The target is the protein translation factor SUI1 homolog from Thermococcus sp. Bubb.Bath, an archaeal relative of the factors that help ribosomes find the right start codon. The sequence shown may be one domain of it.

Target sequence: MPRIVNPLDEMLFKEVLKEQQRIRVYVERARYGKLKTIIEGIDDKEFDLDDIAKKLKAKLACGGTVKKGRIELQGDHRDRIKTLLGGLGFSEELIEVE

What does its binding site offer? One helix presents greasy Leu8, Met11 and Leu12 beside acidic Asp9, Glu15 and Glu19. A second carries the basic residues Lys54, Lys55 and Lys59. A third stretch, from Thr83 to Leu88, is mostly uncharged, with Gly89 and Glu92 just beyond it.

The binder is an antibody Fv, a heavy-chain and a light-chain variable domain, each numbered sequentially from its own first residue.

Starting design: VH: EVQLVESGGGLVQPGGSLRLSCATSGFTFSDYTMSWVRQPPGKALEWLGFIRPKKKGETTEYSASVKGRFSISRDNSQSILYLQMNTLRAEDSATYYCARIDDISEEMDYWGQGTSVTVSS VL: DIVMTQSPSSLAVSAGEKVTMSCKSSQSRLELVNLTGYLAWYQQKPGQSPKLLIYWGLIQQSGVPDRFTGSGSGTDFTLTINGVQAEDLAVYYCKQNFIGHTFGGGTKLELK

Structure prediction before any mutation:
């Protein structure tokens, strides 16, 4: 199973794979009527969801966590999230904001 | 407030050496990747290299144009970034900037004012 | 290495006009790679140090006026200034950080 892997080729492959991710963004109710934004569909075996969440939390000035392959952000961020994920290299055309 | 101040520039002969310093304040220096960029008079910006923060082993990367001649180091206790320039050539004449690389954007969000280096025979 | 090509090399406009400028990367191995997440725009006013305007190809740095917008994807990117002001006189550089760091040659904005 081990192969000689060119680090540059691996970087290139992951960037192409990033554009193929089909992403759903929606809100769920949290405690006391508050909302949280859920981002799902990013393959957590290929991408570091904790790093992505860190970048989103910093830009949105919100809390959040990663659970079971989903990014959960405090608050309703549906108005900005597609642009931010696009800036991270995900295909906006494959992001469904509900 | 974040501040970066370069010093150590001047006139030097070809083949000579020079060490630039970048004194920093207003942020936790040891947490940031730091970079050097130069600009010859009237020309475009050119990235030279960076040094990663302490938590990432302070590893360095260099552009092909200076690799083997320039060396980046840091003193985290004094919050100073260094650029050691050896075997200087006329084409190394430029304004030299230090810059902080932000962990979130991975871009150079703060720059110094620059120090001038002239290599002339 | 990756080459970043900016066009035009210079342009002159009147205050209040809309300005666009182009940045294109060329590297055969990047034909399939979306560089948006690695693309930035910098502004350098006469006699000053560069200033970050746009990162991740699309996102304004804090404190940057709304008139500056980045767009594009893949290997073709555009900086737009909607309603140019006198203080926008500068050279504008794009930069990639996917493999090392490479600045474009710059676009000089002049005001009539």
């Amino acid at each position: 199973m081990p192969r000689i892997v060119n680090p540059l080729d691996e970087m290139l492959f992951k960037e192409v794979l990033k554009e193929q991710q089909r992403i759903r963004v929606y809100v769920e109710r949290a405690r006391y009527g508050k909302l949280k934004t859920i981002i799902e569909g990013i393959d957590d075996k290929e991408f570091d969801l904790d790093d992505i969440a860190k970048k989103l939390k910093a830009k949105l000035a919100c809390g959040g966590t990663v659970k079971k392959g989903r990014i959960e952000l405090q608050g309703d961020h549906r108005d900005r999230i597609k642009t931010l994920l696009g800036g991270l290299g995900f295909s906006e055309e494959l992001i469904e904001v509900e | 407030e974040v501040q970066l101040v370069e010093s150590g520039g001047g006139l030097v002969q070809p083949g000579g050496s020079l060490r630039l310093s970048c004194a920093t304040s207003g942020f936790t220096f040891s947490d940031y990747t730091m970079s050097w960029v130069r600009q010859p008079p009237g020309k475009a910006l050119e990235w030279l290299g960076f040094i990663r923060p302490k938590k990432k082993g302070e590893t360095t990367e260099y552009s092909a144009s200076v690799k083997g001649r320039f060396s980046i180091s840091r003193d985290n206790s004094q919050s100073i970034l260094y650029l050691q320039m050896n075997t200087l050539r006329a084409e190394d004449s430029a304004t030299y900037y230090c810059a902080r690389i932000d962990d979130i954007s991975e871009e150079m969000d703060y720059w110094g004012q620059g120090t001038s280096v002239t290599v002339s025979s | 290495d990756i080459v970043m090509t900016q066009s035009p090399s210079s342009l002159a406009v009147s205050a209040g006009e809309k300005v666009t400028m182009s940045c294109k990367s060329s590297q055969s191995r990047l034909e399939l790679v979306n560089l948006t997440g690695y693309l930035a725009w910098y502004q350098q006013k006469p006699g000053q140090s560069p200033k970050l305007l746009i990162y991740w190809g699309l996102i304004q740095q804090s404190g940057v006026p709304d008139r500056f917008t980045g767009s594009g994807s893949g290997t073709d990117f555009t900086l737009t200034i909607n309603g140019v002001q006198a203080e926008d006189l500068a050279v504008y550089y794009c930069k990639q950080n996917f493999i090392g760091h490479t600045f474009g040659g710059g676009t000089k904005l002049e005001l009539k």

How does this first template sit on the site? Heavy-chain Asp103 and Glu106 pair with Lys54 and Lys55, and heavy-chain Ile104 lies between them. The light chain covers the acidic helix and the Thr83 to Leu88 stretch. Every structure and every binding outcome here is inferred by computation; none is a laboratory observation.

## Light-chain Tyr38 and Gly57

What happens when a CDR-L1 tyrosine becomes histidine and a CDR-L2 glycine becomes proline, Y38H + G57P? The mutant is predicted to bind better, and it becomes the template. Tyr38 hydrogen-bonds to the target's Glu15 and rests against it, and His38 does the same. Gly57 has no lasting contact, while Pro57 grazes the target's Gly87. Nearby, light-chain Thr36 gains Gly89, but light-chain Val33 loses Glu15 and heavy-chain Glu106 comes near Asp51, which is also negative. The contacts alone do not explain the gain, and the pair does not say which substitution matters.

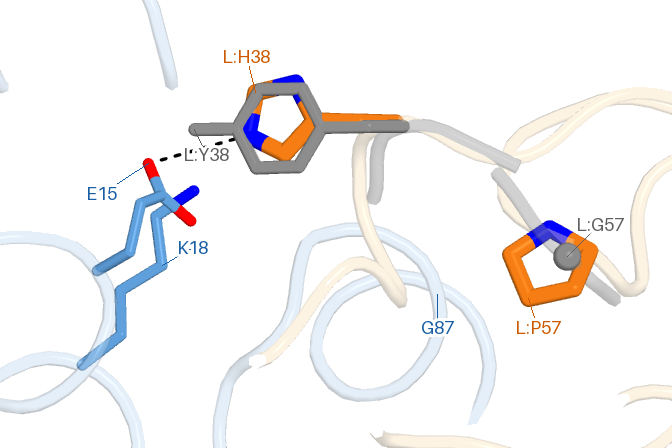
Light-chain Y38H + G57P, with the old side chains in gray, the new ones in orange and the target's Glu15, Lys18 and Gly87 in blue. Dashes in these pictures mark polar contacts in a single prediction; the description keeps to bonds found in a majority of the models.

## Heavy-chain Asp103 and light-chain Arg29

Can the template do without two charged contacts, one in each chain? Take heavy-chain D103P + light-chain R29K. This mutant is predicted to bind worse, so the template stays. Asp103, in CDR-H3, forms a salt bridge with the target's Lys54; Pro103 has no charge and only brushes Lys55. Arg29, in CDR-L1, forms a salt bridge with the target's Asp9, and Lys29, though still positive, makes no lasting contact. Losing both charge pairs probably accounts for the drop, but the two losses cannot be weighed separately.

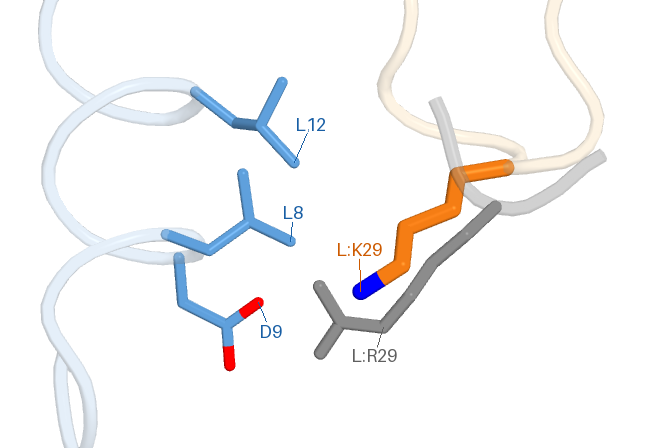
Light-chain R29K beside the target's Leu8, Asp9 and Leu12.

## Light-chain Tyr55 and Trp56

What if the aromatic pair around CDR-L2 changes, Y55W + W56E? The mutant is predicted to bind far worse, and the template is kept. Tyr55 hydrogen-bonds to the target's Lys59, while Trp56 spreads over Lys55, Lys59, Gly87 and Leu88. The model cannot place either replacement reliably, so their contacts stay unknown. A likely reason is that glutamate lacks the broad aromatic surface that covers this patch, although Y55W may share the blame.

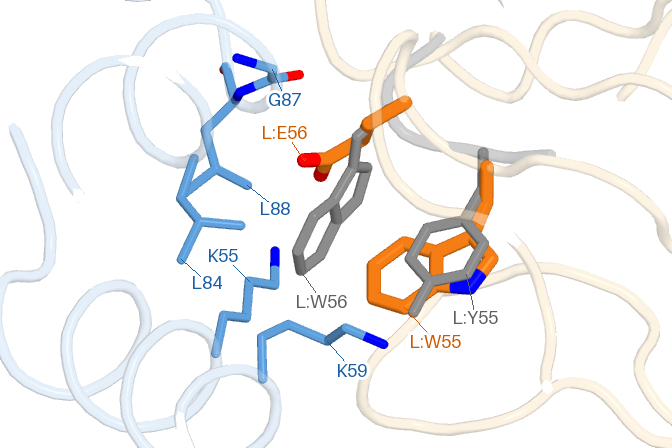
Light-chain Y55W + W56E, laid onto the earlier design's pose, near the target's Lys55, Lys59, Leu84, Gly87 and Leu88.

## Light-chain Arg29 and Thr36

Can CDR-L1 manage with smaller, greasier side chains, R29V + T36A? This one is predicted to bind far worse, and the template does not change. Arg29 holds its salt bridge with the target's Asp9, and Thr36 touches Gly87 and Gly89. Neither new side chain has a trustworthy position. Valine has no charge to offer Asp9, which may explain part of the loss; the share due to T36A is unknown.

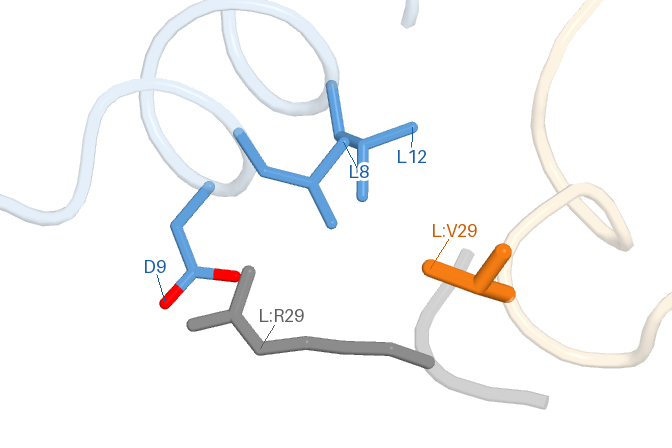
Light-chain R29V near the target's Leu8, Asp9 and Leu12.

## Light-chain His38

Is histidine really preferred at position 38, or does it merely accompany Pro57? H38Y restores the tyrosine alone. The prediction is far worse binding, so His38 remains in the template. Here a single substitution gives a clean comparison: with Pro57 present, histidine is favored over tyrosine. His38 hydrogen-bonds to the target's Glu15, whereas the returning Tyr38 has no dependable placement. Histidine is smaller and can carry a positive charge, which may suit an acidic neighbor.

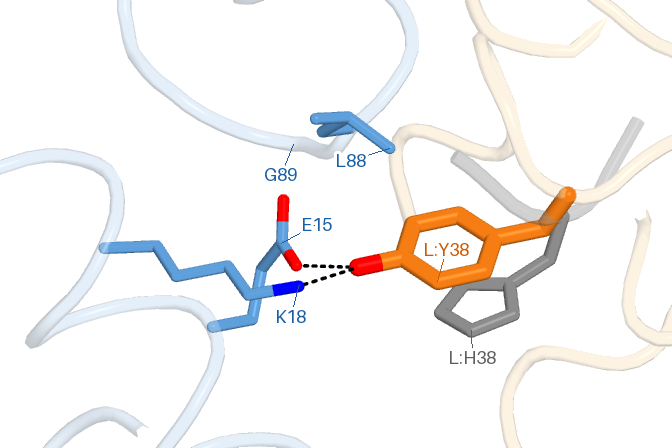
Light-chain H38Y near the target's Glu15, Lys18, Leu88 and Gly89.

## Heavy-chain Asp103 and light-chain Ile99

What do two conservative swaps do, heavy-chain D103E + light-chain I99L? Essentially nothing: the mutant is predicted to bind about as well as the template, which is retained. Glu103 keeps the salt bridge with the target's Lys54 and also rests against it. Leu99, in CDR-L3, covers the target's Leu8 just as Ile99 does. Preserved charge and preserved greasiness fit the unchanged result, though two small opposing effects could also cancel.

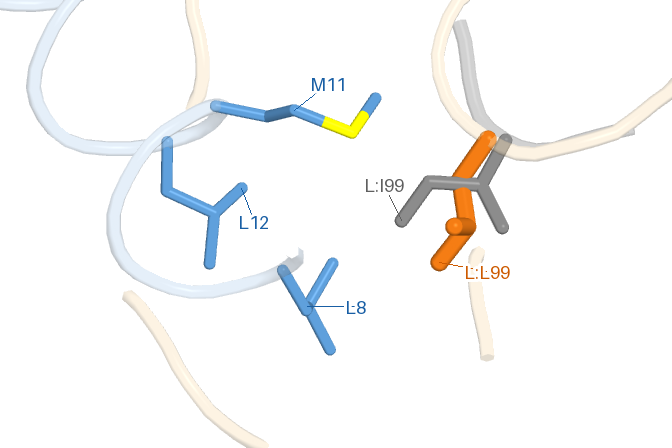
Light-chain I99L near the target's Leu8, Met11 and Leu12.

## Light-chain His38 and Pro57

Does tyrosine fare better at position 38 if Pro57 also goes, this time to alanine, H38Y + P57A? No; the mutant is predicted to bind far worse, and the template holds. His38 has its hydrogen bond to the target's Glu15, and Pro57 only skims Gly87. Neither replacement is placed with confidence. The result agrees with the loss from H38Y alone, so P57A at least does not rescue it, but its own effect stays hidden.

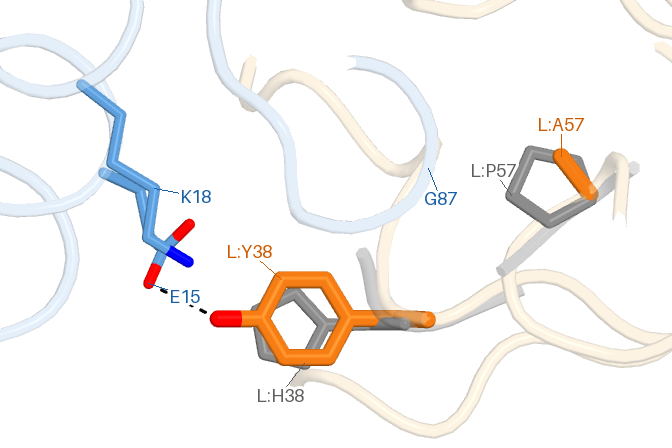
Light-chain H38Y + P57A near the target's Glu15, Lys18 and Gly87.

## Heavy-chain Ile104 and light-chain Arg29

How much can change when leucine replaces its isomer and lysine replaces arginine, heavy-chain I104L + light-chain R29K? A great deal, it seems: binding is predicted to be far worse, and the template stands. Ile104 nestles against the target's Lys54, Lys55 and Ala58, and Arg29 pairs with Asp9. Both new side chains lack a reliable position. Leucine is as greasy as isoleucine but branches differently, so shape may matter here; the contacts do not settle it.

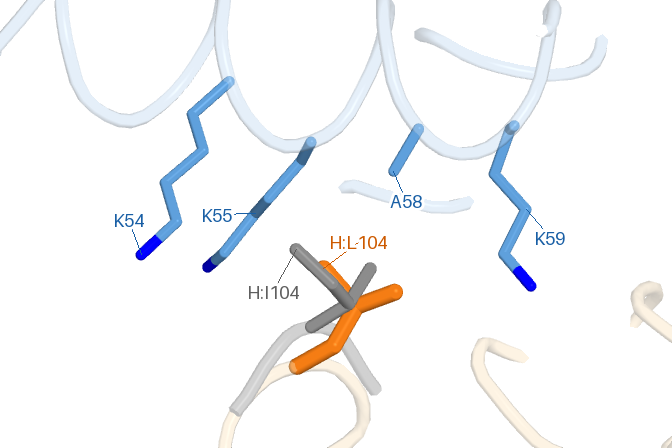
Heavy-chain I104L near the target's Lys54, Lys55, Ala58 and Lys59.

## Heavy-chain Asp103 and light-chain Ile99, again

Would aromatic rings serve better at these two positions, heavy-chain D103Y + light-chain I99F? The mutant is predicted to bind far worse, leaving the template in place. Asp103 gives Lys54 a negative partner, which tyrosine normally cannot. Ile99 covers the target's Leu8, and phenylalanine is bulkier. Neither ring is confidently positioned. The lost charge is a plausible cause, but the added bulk at position 99 is not ruled out.

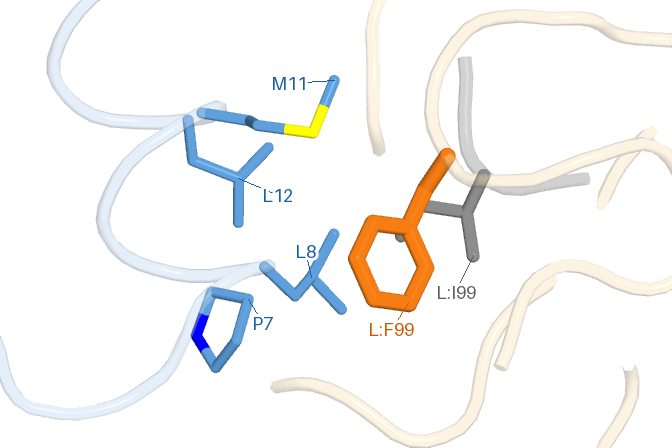
Light-chain I99F near the target's Pro7, Leu8, Met11 and Leu12.

## Light-chain Gln60

Does a residue at the edge of the interface matter? Q60D changes one in CDR-L2. Binding is predicted to be far worse, and the template is unchanged. Gln60 just grazes the target's Lys59, so a negative charge here might look helpful on paper. Yet Asp60 has no reliable position, and the contacts do not explain so large a loss.

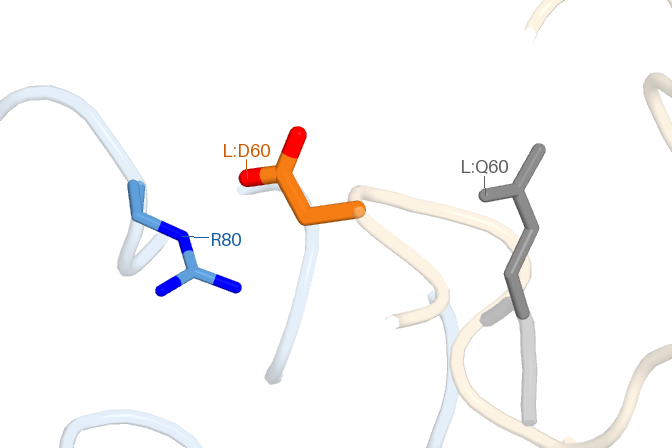
Light-chain Q60D, laid onto the earlier design's pose, with the target's Arg80.

## Light-chain Leu32 and Phe98

What if CDR-L1 gains a charge while CDR-L3 gives up a ring, L32R + F98L? The mutant is predicted to bind better, and it becomes the new template. Leu32 has no lasting contact, but Arg32 forms a salt bridge with the target's Glu19. Phe98 covers Met11, Leu12 and Glu15; Leu98 keeps only Glu15, while light-chain Ile99 picks up Leu12. Light-chain Asn34 loses its hydrogen bond to Glu19. The new charge pair is the likeliest source of the gain, though the substitutions are not tested apart.

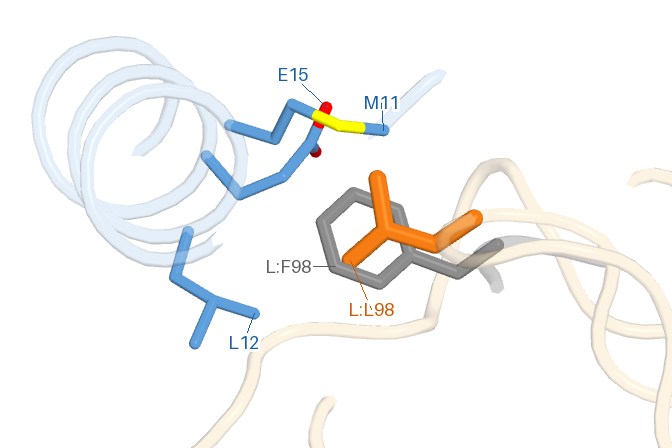
Light-chain F98L near the target's Met11, Leu12 and Glu15.

## Light-chain Leu30 and Gly37

Can CDR-L1 take larger or longer side chains, L30M + G37H? The prediction says far worse, so the template is kept. Leu30 rests on the target's Leu12, and Gly37 lightly touches Gly86's neighbors Gly87, Leu88 and Gly89. Neither new side chain settles into a dependable place. Histidine is much larger than glycine and may crowd this close spot, but L30M could contribute too.

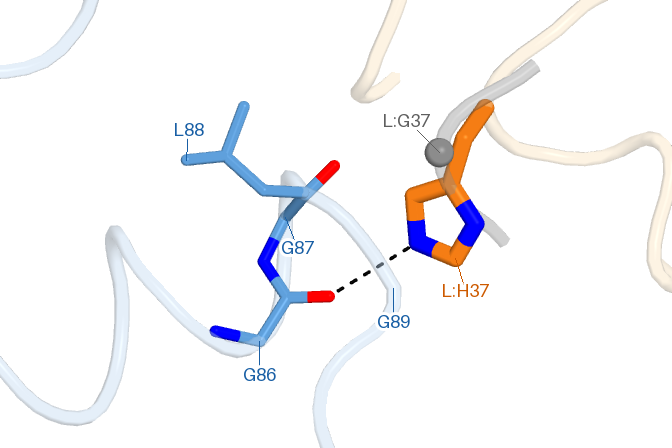
Light-chain G37H near the target's Gly86, Gly87, Leu88 and Gly89.

## Light-chain Ile59 and Leu98

Do extra contacts guarantee a better binder? Consider I59Y + L98P. The mutant is predicted to bind far worse, and the template remains. Yet Tyr59 gains: where Ile59 grazes the target's Lys59 and Leu84, the tyrosine rests firmly on both and hydrogen-bonds to the backbone of Thr83 and Leu84. Pro98, by contrast, gives up Glu15 for a faint touch on Met11, although light-chain Ile99 also reaches Met11. Proline's rigidity may disturb CDR-L3, but the contacts do not prove it.

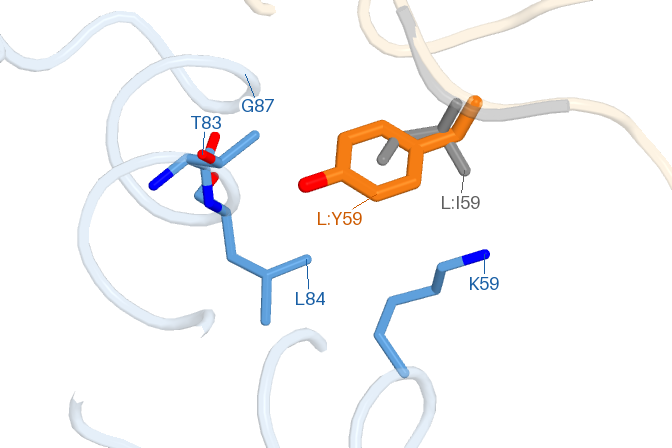
Light-chain I59Y near the target's Lys59, Thr83, Leu84 and Gly87.

## Light-chain Leu58

What does a positive charge do in CDR-L2? L58K tests it alone. Binding is predicted to be far better, and this mutant becomes the template. Leu58 only grazes the target's Thr83; Lys58 rests against it and forms a salt bridge with Glu92. Light-chain Arg29 also gains a hydrogen bond to Asn6 and closer contact with Asp9. Pairing lysine with a previously unanswered glutamate is the natural explanation.

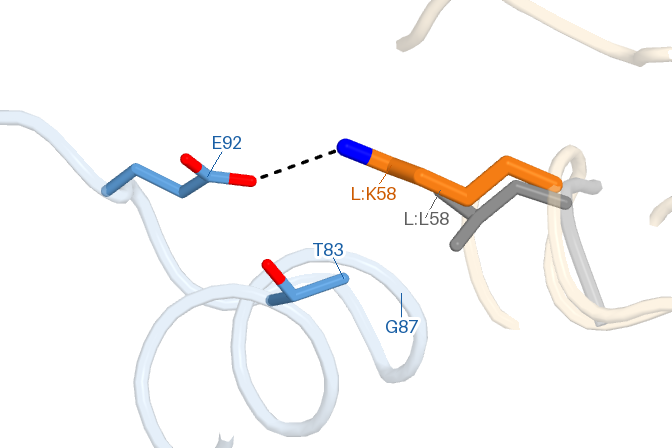
Light-chain L58K near the target's Thr83, Gly87 and Glu92.

## Light-chain Lys58

Is it the charge at position 58 that counts, or would any polar side chain do? K58N offers a check. The mutant is predicted to bind worse, so Lys58 stays in the template. Asparagine is shorter and uncharged: the salt bridge with the target's Glu92 disappears, and only a light touch on Thr83 remains. That fits the idea that the charge matters here.

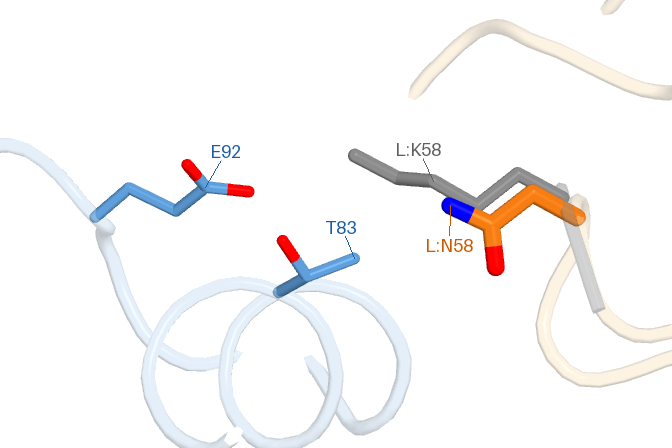
Light-chain K58N near the target's Thr83 and Glu92.

## The final design

Which design ends up ahead? It is the L58K mutant, predicted to bind far better than the starting design. It carries five light-chain substitutions: Y38H + G57P + L32R + F98L + L58K.

Final design: VH: EVQLVESGGGLVQPGGSLRLSCATSGFTFSDYTMSWVRQPPGKALEWLGFIRPKKKGETTEYSASVKGRFSISRDNSQSILYLQMNTLRAEDSATYYCARIDDISEEMDYWGQGTSVTVSS VL: DIVMTQSPSSLAVSAGEKVTMSCKSSQSRLERVNLTGHLAWYQQKPGQSPKLLIYWPKIQQSGVPDRFTGSGSGTDFTLTINGVQAEDLAVYYCKQNLIGHTFGGGTKLELK

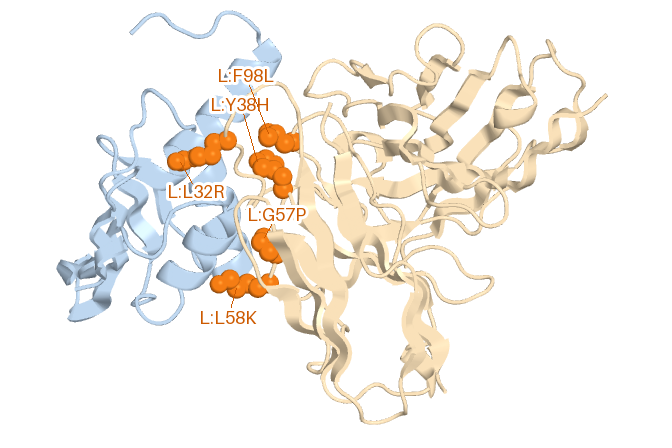
The whole final complex, with the target in pale blue, the binder in pale orange and the side chains that differ from the start as orange spheres.

## What this target wants from a binder

Where should a designer put charge? The predictions favor positive side chains facing the target's acidic residues: light-chain Lys58 toward Glu92, the best-isolated case, and probably Arg32 toward Glu19 and Arg29 toward Asp9. Every mutant that replaces Arg29 is predicted to be worse, even with lysine, but always alongside a second substitution. On the heavy chain, an acid at position 103 suits Lys54; aspartate and glutamate look equivalent, while proline and tyrosine appear in losing pairs. Glu106 answers Lys55 and is never varied.

Where does greasy or aromatic surface belong? Light-chain Trp56 covers Lys55, Lys59, Gly87 and Leu88, and heavy-chain Ile104 sits among Lys54, Lys55 and Ala58; both are best left alone, though each is tested only in a pair. At light-chain position 99, isoleucine or leucine suits Leu8, while phenylalanine is doubtful. Leucine at position 98 is acceptable, and proline there is suspect.

What is best avoided? Tyrosine at light-chain position 38, where histidine beside Glu15 is clearly favored in the Pro57 background, and aspartate at position 60, for reasons the contacts do not reveal. Bulk at Gly37 is a risk, not a settled fault. And a longer list of contacts is no promise: the I59Y + L98P mutant gains several and is still predicted to bind far worse.